Side-chain replacements in a minibinder against a NifX family protein

The target is a predicted Fe-Mo cluster-binding protein of the NifX family, from an unclassified Butyrivibrio.

Target sequence: MKYQVALASYSGENIDLHFGRCVKFLIAEITDNANWEYVDEIDTGLACNGGCDHENIEAVAEKISHCKYALSARIGPGAARILLSKGIKALEIENEIDQAIEKLMIYDRARSDRAVVENT

Starting binder sequence: QDIEEKLEALYDKAFLEGSPEIAKKILDALYNQPSEEEMIRIYKKYEKQLKELMKSGAKANANQ

Structure prediction before any mutation:
């Protein structure tokens, strides 16, 4: 099982950007919730330039629409809702990227187990 | 804004940033199929507990 994650990082070491201030997302690919690697960088332009425009947020979301998750230090509830409408689960986390992805793997596994239990 | 969305966001923050115990309590409370009014009370209760826990972890109790 593979999925991709957009990372709002200026440093390349930490998740340290507000979603709306991120102009380039690092893309990680996670395999079997055990291993991960960087696979791409996507230039999206700003979602927020003085203010967060709905259309700009949608444009950013479309460019990362292949991602299952988007990790940022902060994201407003309106932007998170727009991402979710495009199939992208937005999560706030401030950590080194390695540690954030390890926490995401645990989170994703718990989310999948919850869905299985509800179906049985 | 849907209270279910707020509770999901609270669960996510508890899970990822500090307290698997609070995250589990939120999930357990939701298994009881609460009404909208009950969900609002659940949200307020656990938002307060998470804030207090994060203050305790960072510094001496500031909620006196």
């Amino acid at each position: 099982m593979k999925y991709q994650v957009a990372l709002a990082s200026y440093s390349g070491e930490n998740i340290d950007l507000h979603f709306g201030r991120c102009v380039k997302f690092l893309i990680a690919e996670i395999t079997d919730n055990a291993n991960w690697e960087y696979v791409d960088e996507i230039d999206t332009g700003l979602a927020c330039n003085g203010g967060c425009d709905h259309e700009n947020i949608e444009a950013v979301a479309e460019k990362i629409s292949h991602c299952k998750y988007a990790l940022s230090a902060r994201i407003g509830p309106g932007a998170a809702r727009i991402l979710l409408s495009k199939g992208i689960k937005a999560l706030e986390i401030e950590n080194e990227i390695d540690q954030a992805i390890e926490k995401l793997m645990i989170y994703d596994r718990a989310r999948s187990d919850r869905a299985v239990v509800e179906n049985t | 804004q849907d209270i279910e969305e707020k509770l999901e966001a609270l669960y996510d923050k508890a899970f990822l940033e500090g307290s698997p115990e609070i995250a589990k309590k939120i999930l357990d409370a939701l298994y009881n199929q609460p009404s909208e009014e009950e969900m609002i009370r659940i949200y307020k209760k656990y938002e307060k507990q998470l804030k207090e826990l994060m203050k305790s972890g960072a510094k001496a109790n500031a909620n006196q």

All structures here are computed, and every effect on binding is an estimate that no experiment has tested.

Step 1. E8D and L16V shorten an acidic and a hydrophobic side chain in the binder's first helix. The starting design cannot be placed reliably on the target, so neither original residue has known partners. Predicted binding is weaker with the pair. The variant's placement is also uncertain, and the loss cannot be assigned to either replacement alone.

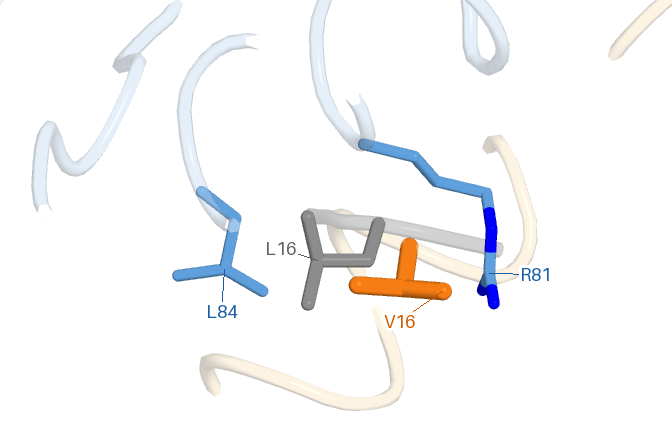
L16V near target R81 and L84, with the old binder laid onto the new pose, the old side chain in gray, the new one in orange and target residues in blue. Throughout, dashed lines are the polar contacts of just the one model drawn; only those that persist from model to model count as bonds in the text.

Step 2. D12I exchanges a first-helix aspartate, whose contacts are likewise unknown, for a branched hydrophobic residue. Predicted affinity is lower. No dependable binding mode emerges, though the result may mean that this position needs its negative charge.

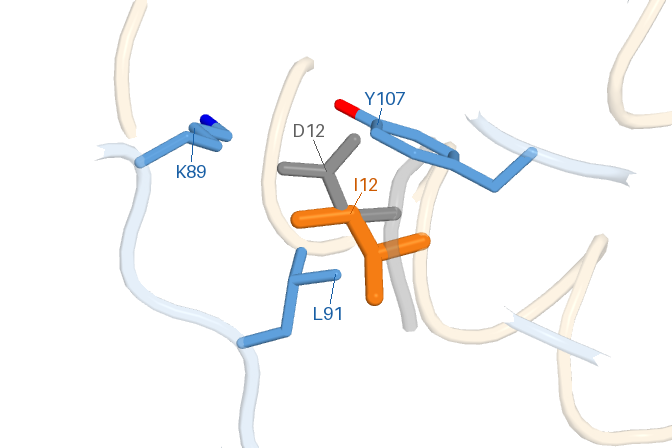
Binder replacement D12I with target K89, L91 and Y107.

Step 3. D12S puts a small polar residue at the same position, while I22V trims a side chain in the second helix. Neither old residue has assignable contacts. The combination weakens predicted binding. The complex remains ill defined; serine may be a poor substitute for a carboxylate, but I22V could equally be responsible.

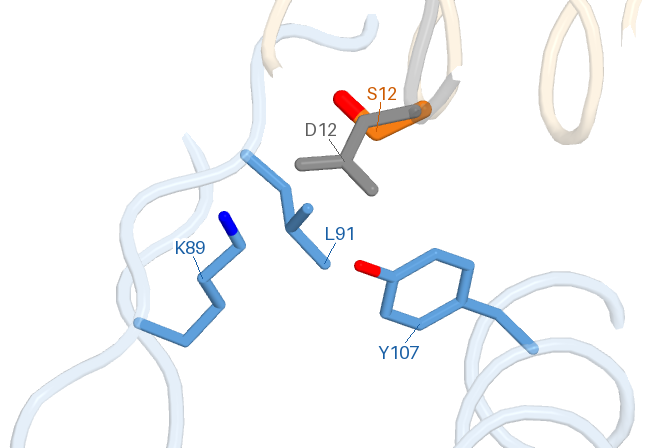
D12S in the binder, beside K89, L91 and Y107 of the target.

Step 4. E5D shortens a first-helix glutamate with no established partner and keeps its charge. Predicted affinity is about the same, so the starting design stays. D5 cannot be located on the target with any certainty, which leaves no structural explanation.

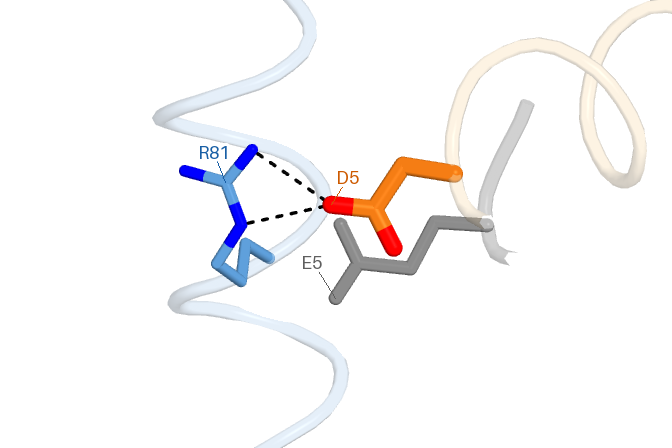
Binder replacement E5D and target R81.

Step 5. D12E keeps the charge of the still unplaced aspartate and extends it by one methylene group. The variant is predicted to bind more weakly, and its position on the target is unresolved. Since glutamate falls short as isoleucine does, charge alone seems insufficient here, and the length of aspartate may matter too.

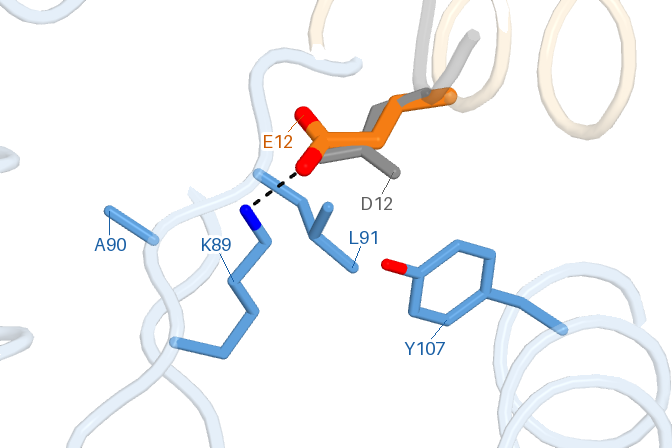
D12E in the binder, shown with target K89, A90, L91 and Y107.

Step 6. E5Q turns the binder's glutamate, its contacts undetermined, into a neutral amide of similar size. Predicted binding hardly changes, and the replacement is set aside. In this model Q5 forms a hydrogen bond to the backbone of target P77. Together with E5D, this suggests that position 5 accepts modest polar changes, at least in the starting design.

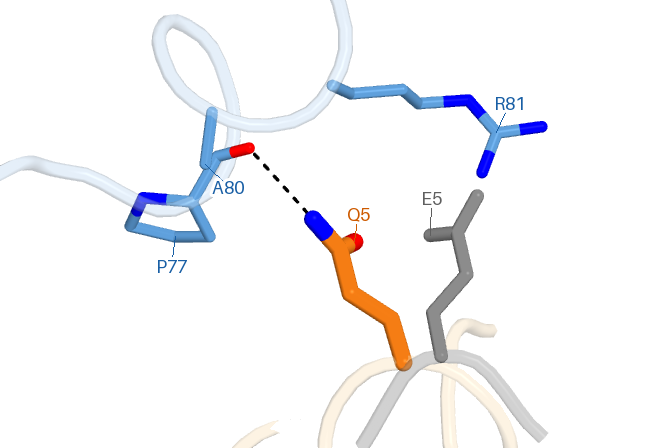
Binder replacement E5Q near target P77, A80 and R81.

Step 7. Y11Q replaces an aromatic ring on the first helix with a flexible polar side chain. What the tyrosine touches in the starting design is unclear. Predicted affinity comes out lower. Without a trustworthy arrangement for the variant either, the loss of a broad packing surface is only a possible cause.

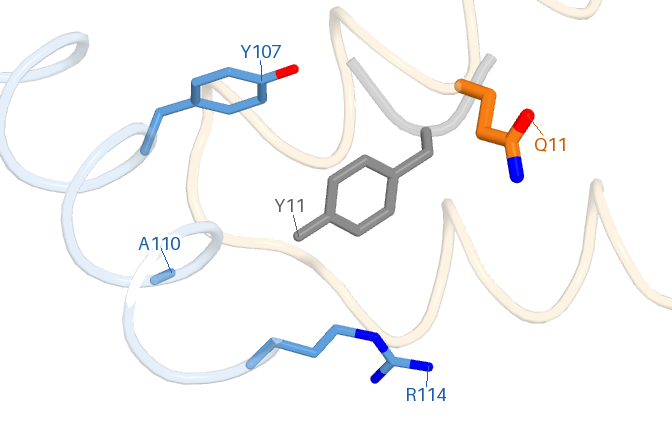
Y11Q in the binder, with target Y107, A110 and R114.

Step 8. F15D, one helical turn further along, swaps a phenylalanine of unknown contacts for a small acid. The result is weaker predicted binding, again with no settled orientation. Aspartate is costly to remove from water, so it would be a poor fit if this position has to cover nonpolar surface.

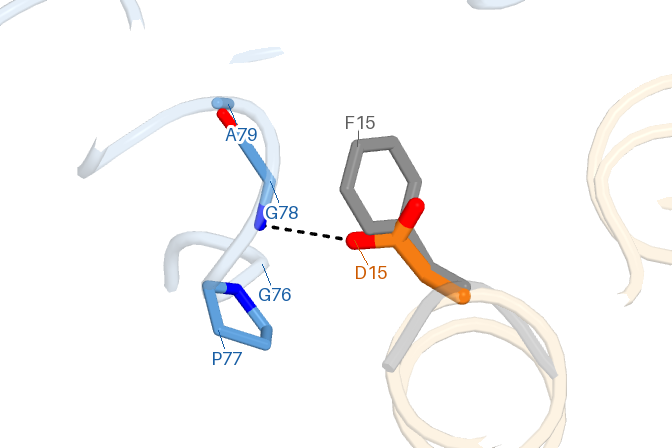
F15D with target G76, P77, G78 and A79, the old binder superimposed on the new pose.

Step 9. I26A cuts a second-helix isoleucine, also without defined partners, down to a methyl side chain. Predicted affinity is higher, and this becomes the best design so far. The binder can now be placed on the target, yet A26 makes no lasting contact with it. The benefit is presumably indirect, perhaps through a change in how the binder's helices fit together.

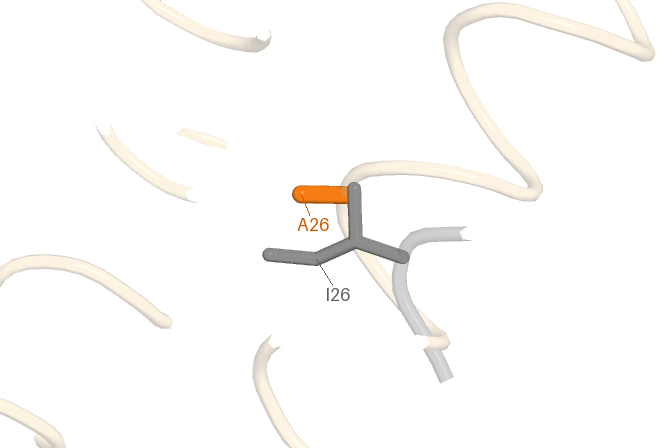
Binder replacement I26A, with no target residue near enough to draw.

Step 10. With A26 in place, P20L changes a proline early in the second helix that has no persistent contact with the target. Predicted binding strengthens, and L20 is carried forward. The leucine does not engage the target either, so contacts do not explain the gain. It may alter the local backbone or the binder's internal packing.

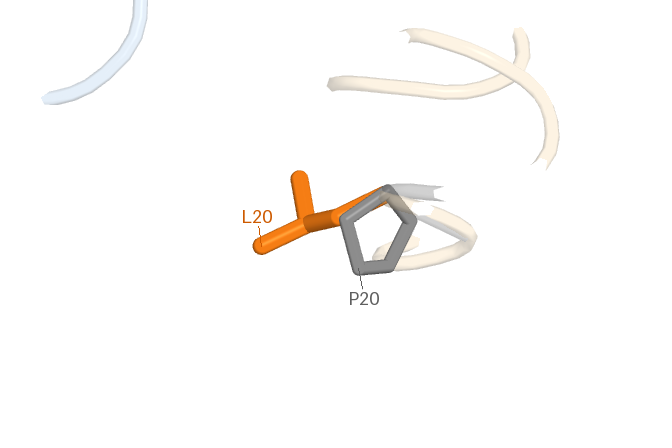
P20L in the binder, with no target residue in drawing range.

Step 11. E17D shortens an acid near the end of the first helix, where it has no regular partner on the target. Predicted affinity is essentially unchanged, and E17 stays. D17 is just as uninvolved, which probably explains why the difference in length matters little.

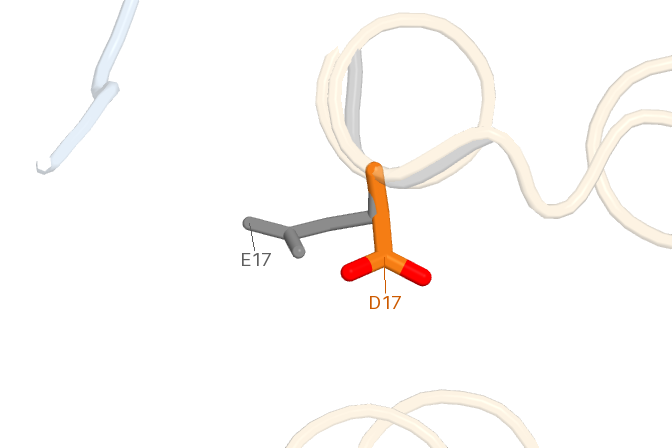
Binder replacement E17D, too far from the target for any of its residues to appear.

Step 12. D2S changes a residue in the binder's N-terminal loop that makes no sustained target contact, and L30I reshapes a second-helix leucine that only grazes target R114. Together they give higher predicted affinity, and both join A26 and L20 in the best design so far. S2 remains unengaged and I30 still just brushes R114, but binder Y31 now rests against target E118. A small adjustment of the second helix could underlie the gain, although neither replacement is tested alone.

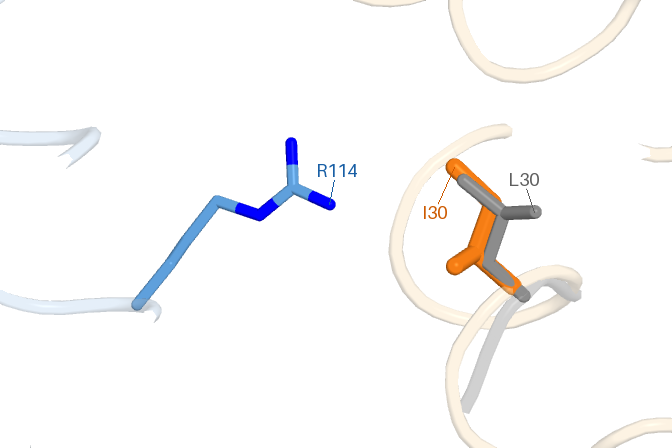
L30I in the binder, next to target R114.

Step 13. D12F puts an aromatic ring in place of the aspartate. In the best design so far, D12 forms a salt bridge with target K89, lies against target L91 and Y107, and hydrogen bonds to that tyrosine. Predicted binding is far weaker, and the variant has no reliable placement. Phenylalanine can supply neither polar interaction and may crowd the site. A need for a short carboxylate would also fit the earlier results with isoleucine, serine and glutamate.

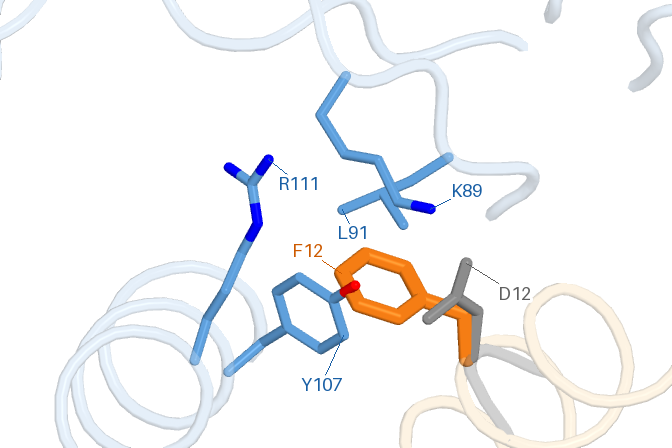
D12F with target K89, L91, Y107 and R111, the variant laid onto the earlier design's pose.

Step 14. L27W enlarges a second-helix leucine that leans on target R114. Predicted affinity drops sharply. W27 still lies against R114, so the contacts do not account for the loss. The bulky indole may disturb the fit between the binder's helices or their approach to the target.

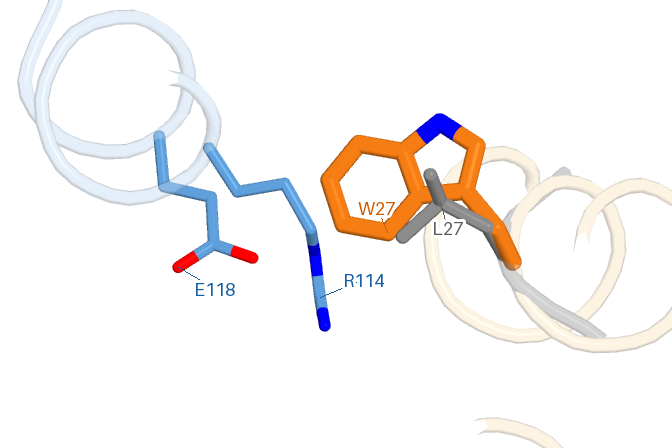
Binder replacement L27W beside target R114 and E118.

Step 15. K13D reverses the charge of a first-helix lysine that forms a salt bridge with target E92. Much weaker predicted binding follows, and the model no longer settles on a binding mode. The likely reason is that aspartate removes the attraction and brings a negative charge near the target's glutamate.

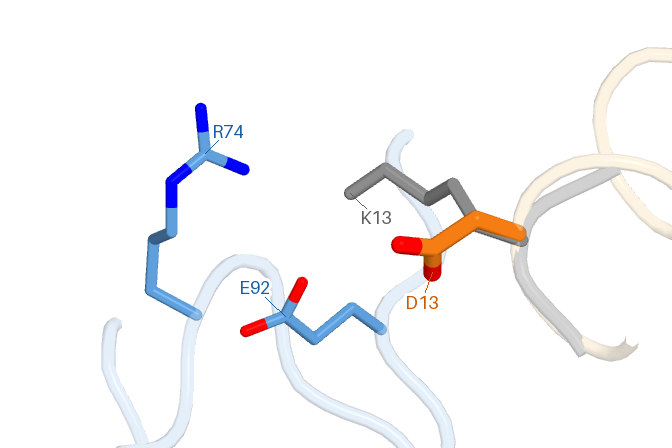
K13D with target R74 and E92, the variant superimposed on the earlier design's pose.

Step 16. Q1W and L16Y introduce large aromatic residues. Binder Q1 touches target P77, while binder L16 nestles among target L91, I93, K103 and Y107 and makes a backbone hydrogen bond to K103. Predicted affinity is far lower, and the binder's position becomes uncertain. Tyrosine may be too long and polar for the site around L16, but the tryptophan could also contribute.

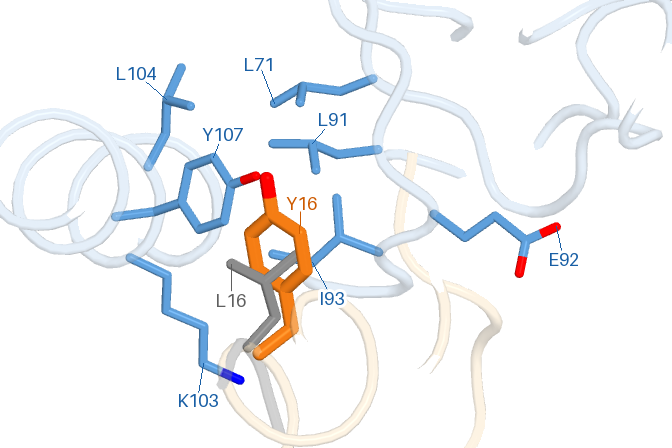
L16Y among target L71, L91, E92, I93, K103, L104 and Y107, with the variant laid onto the earlier design's pose.

Step 17. L16I replaces the same leucine, seated against target L91, I93, K103 and Y107, with its isomer. Predicted binding is about as strong as before, so L16 is retained. I16 loses the contact with L91 but keeps the others, including the backbone hydrogen bond to K103. Matching size and hydrophobicity appear to be enough to preserve most of the fit.

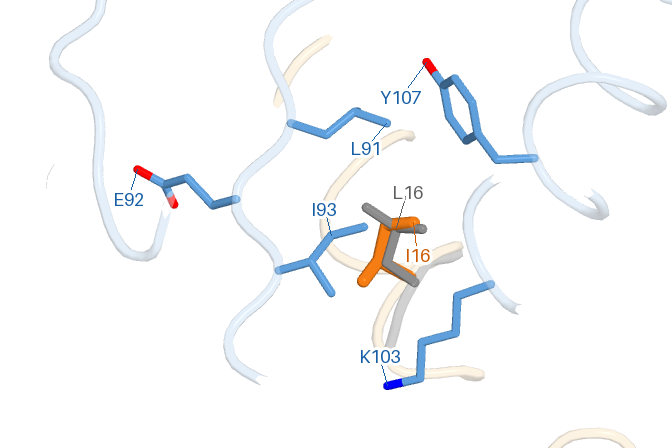
L16I in the binder, with target L91, E92, I93, K103 and Y107.

The best design overall carries D2S, P20L, I26A and L30I. Its predicted binding is far stronger than that of the start, and its interface is modelled with confidence.

Final binder sequence: QSIEEKLEALYDKAFLEGSLEIAKKALDAIYNQPSEEEMIRIYKKYEKQLKELMKSGAKANANQ

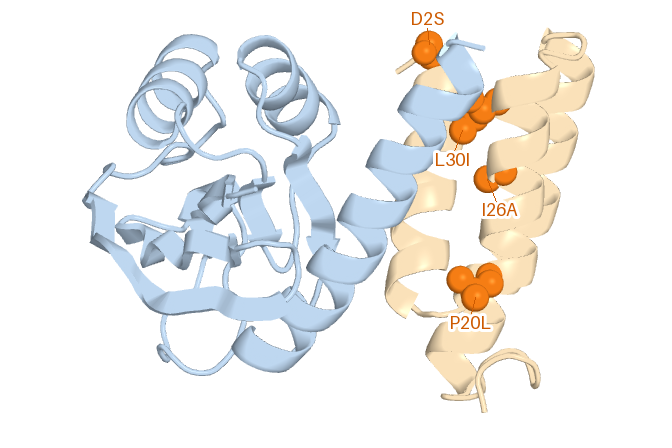
The whole final complex, with the target in pale blue, the binder in pale orange and the side chains that differ from the start as orange spheres.

The predictions favor a binder whose first helix carries most of the interface, with hydrophobic side chains flanked by complementary charges. Binder F15 covers target I106, Y107 and A110, and binder Y11 lies against target Y107 and R114, so both positions appear to want aromatic rings. Binder position 16, between a target strand and helix, suits leucine or isoleucine. Position 12 favors aspartate for target K89 and Y107, and position 13 a positive side chain for target E92. Binder E5 and E8 pair with target R81 and R114 respectively, although position 5 tolerates aspartate or glutamine in the starting design and position 8 is never varied alone.

On the binder's second helix, L27 and Y31 meet target R114 and E118, while A26 and L20 are favored without steady contact, as is the combination of I30 with S2 in the loop. The predictions argue against small or polar substitutes for the aromatic rings, any of the tested departures from D12, an acid at position 13 and tryptophan at position 27. Valine and tyrosine at position 16 are also suspect, though each is tested only alongside another replacement.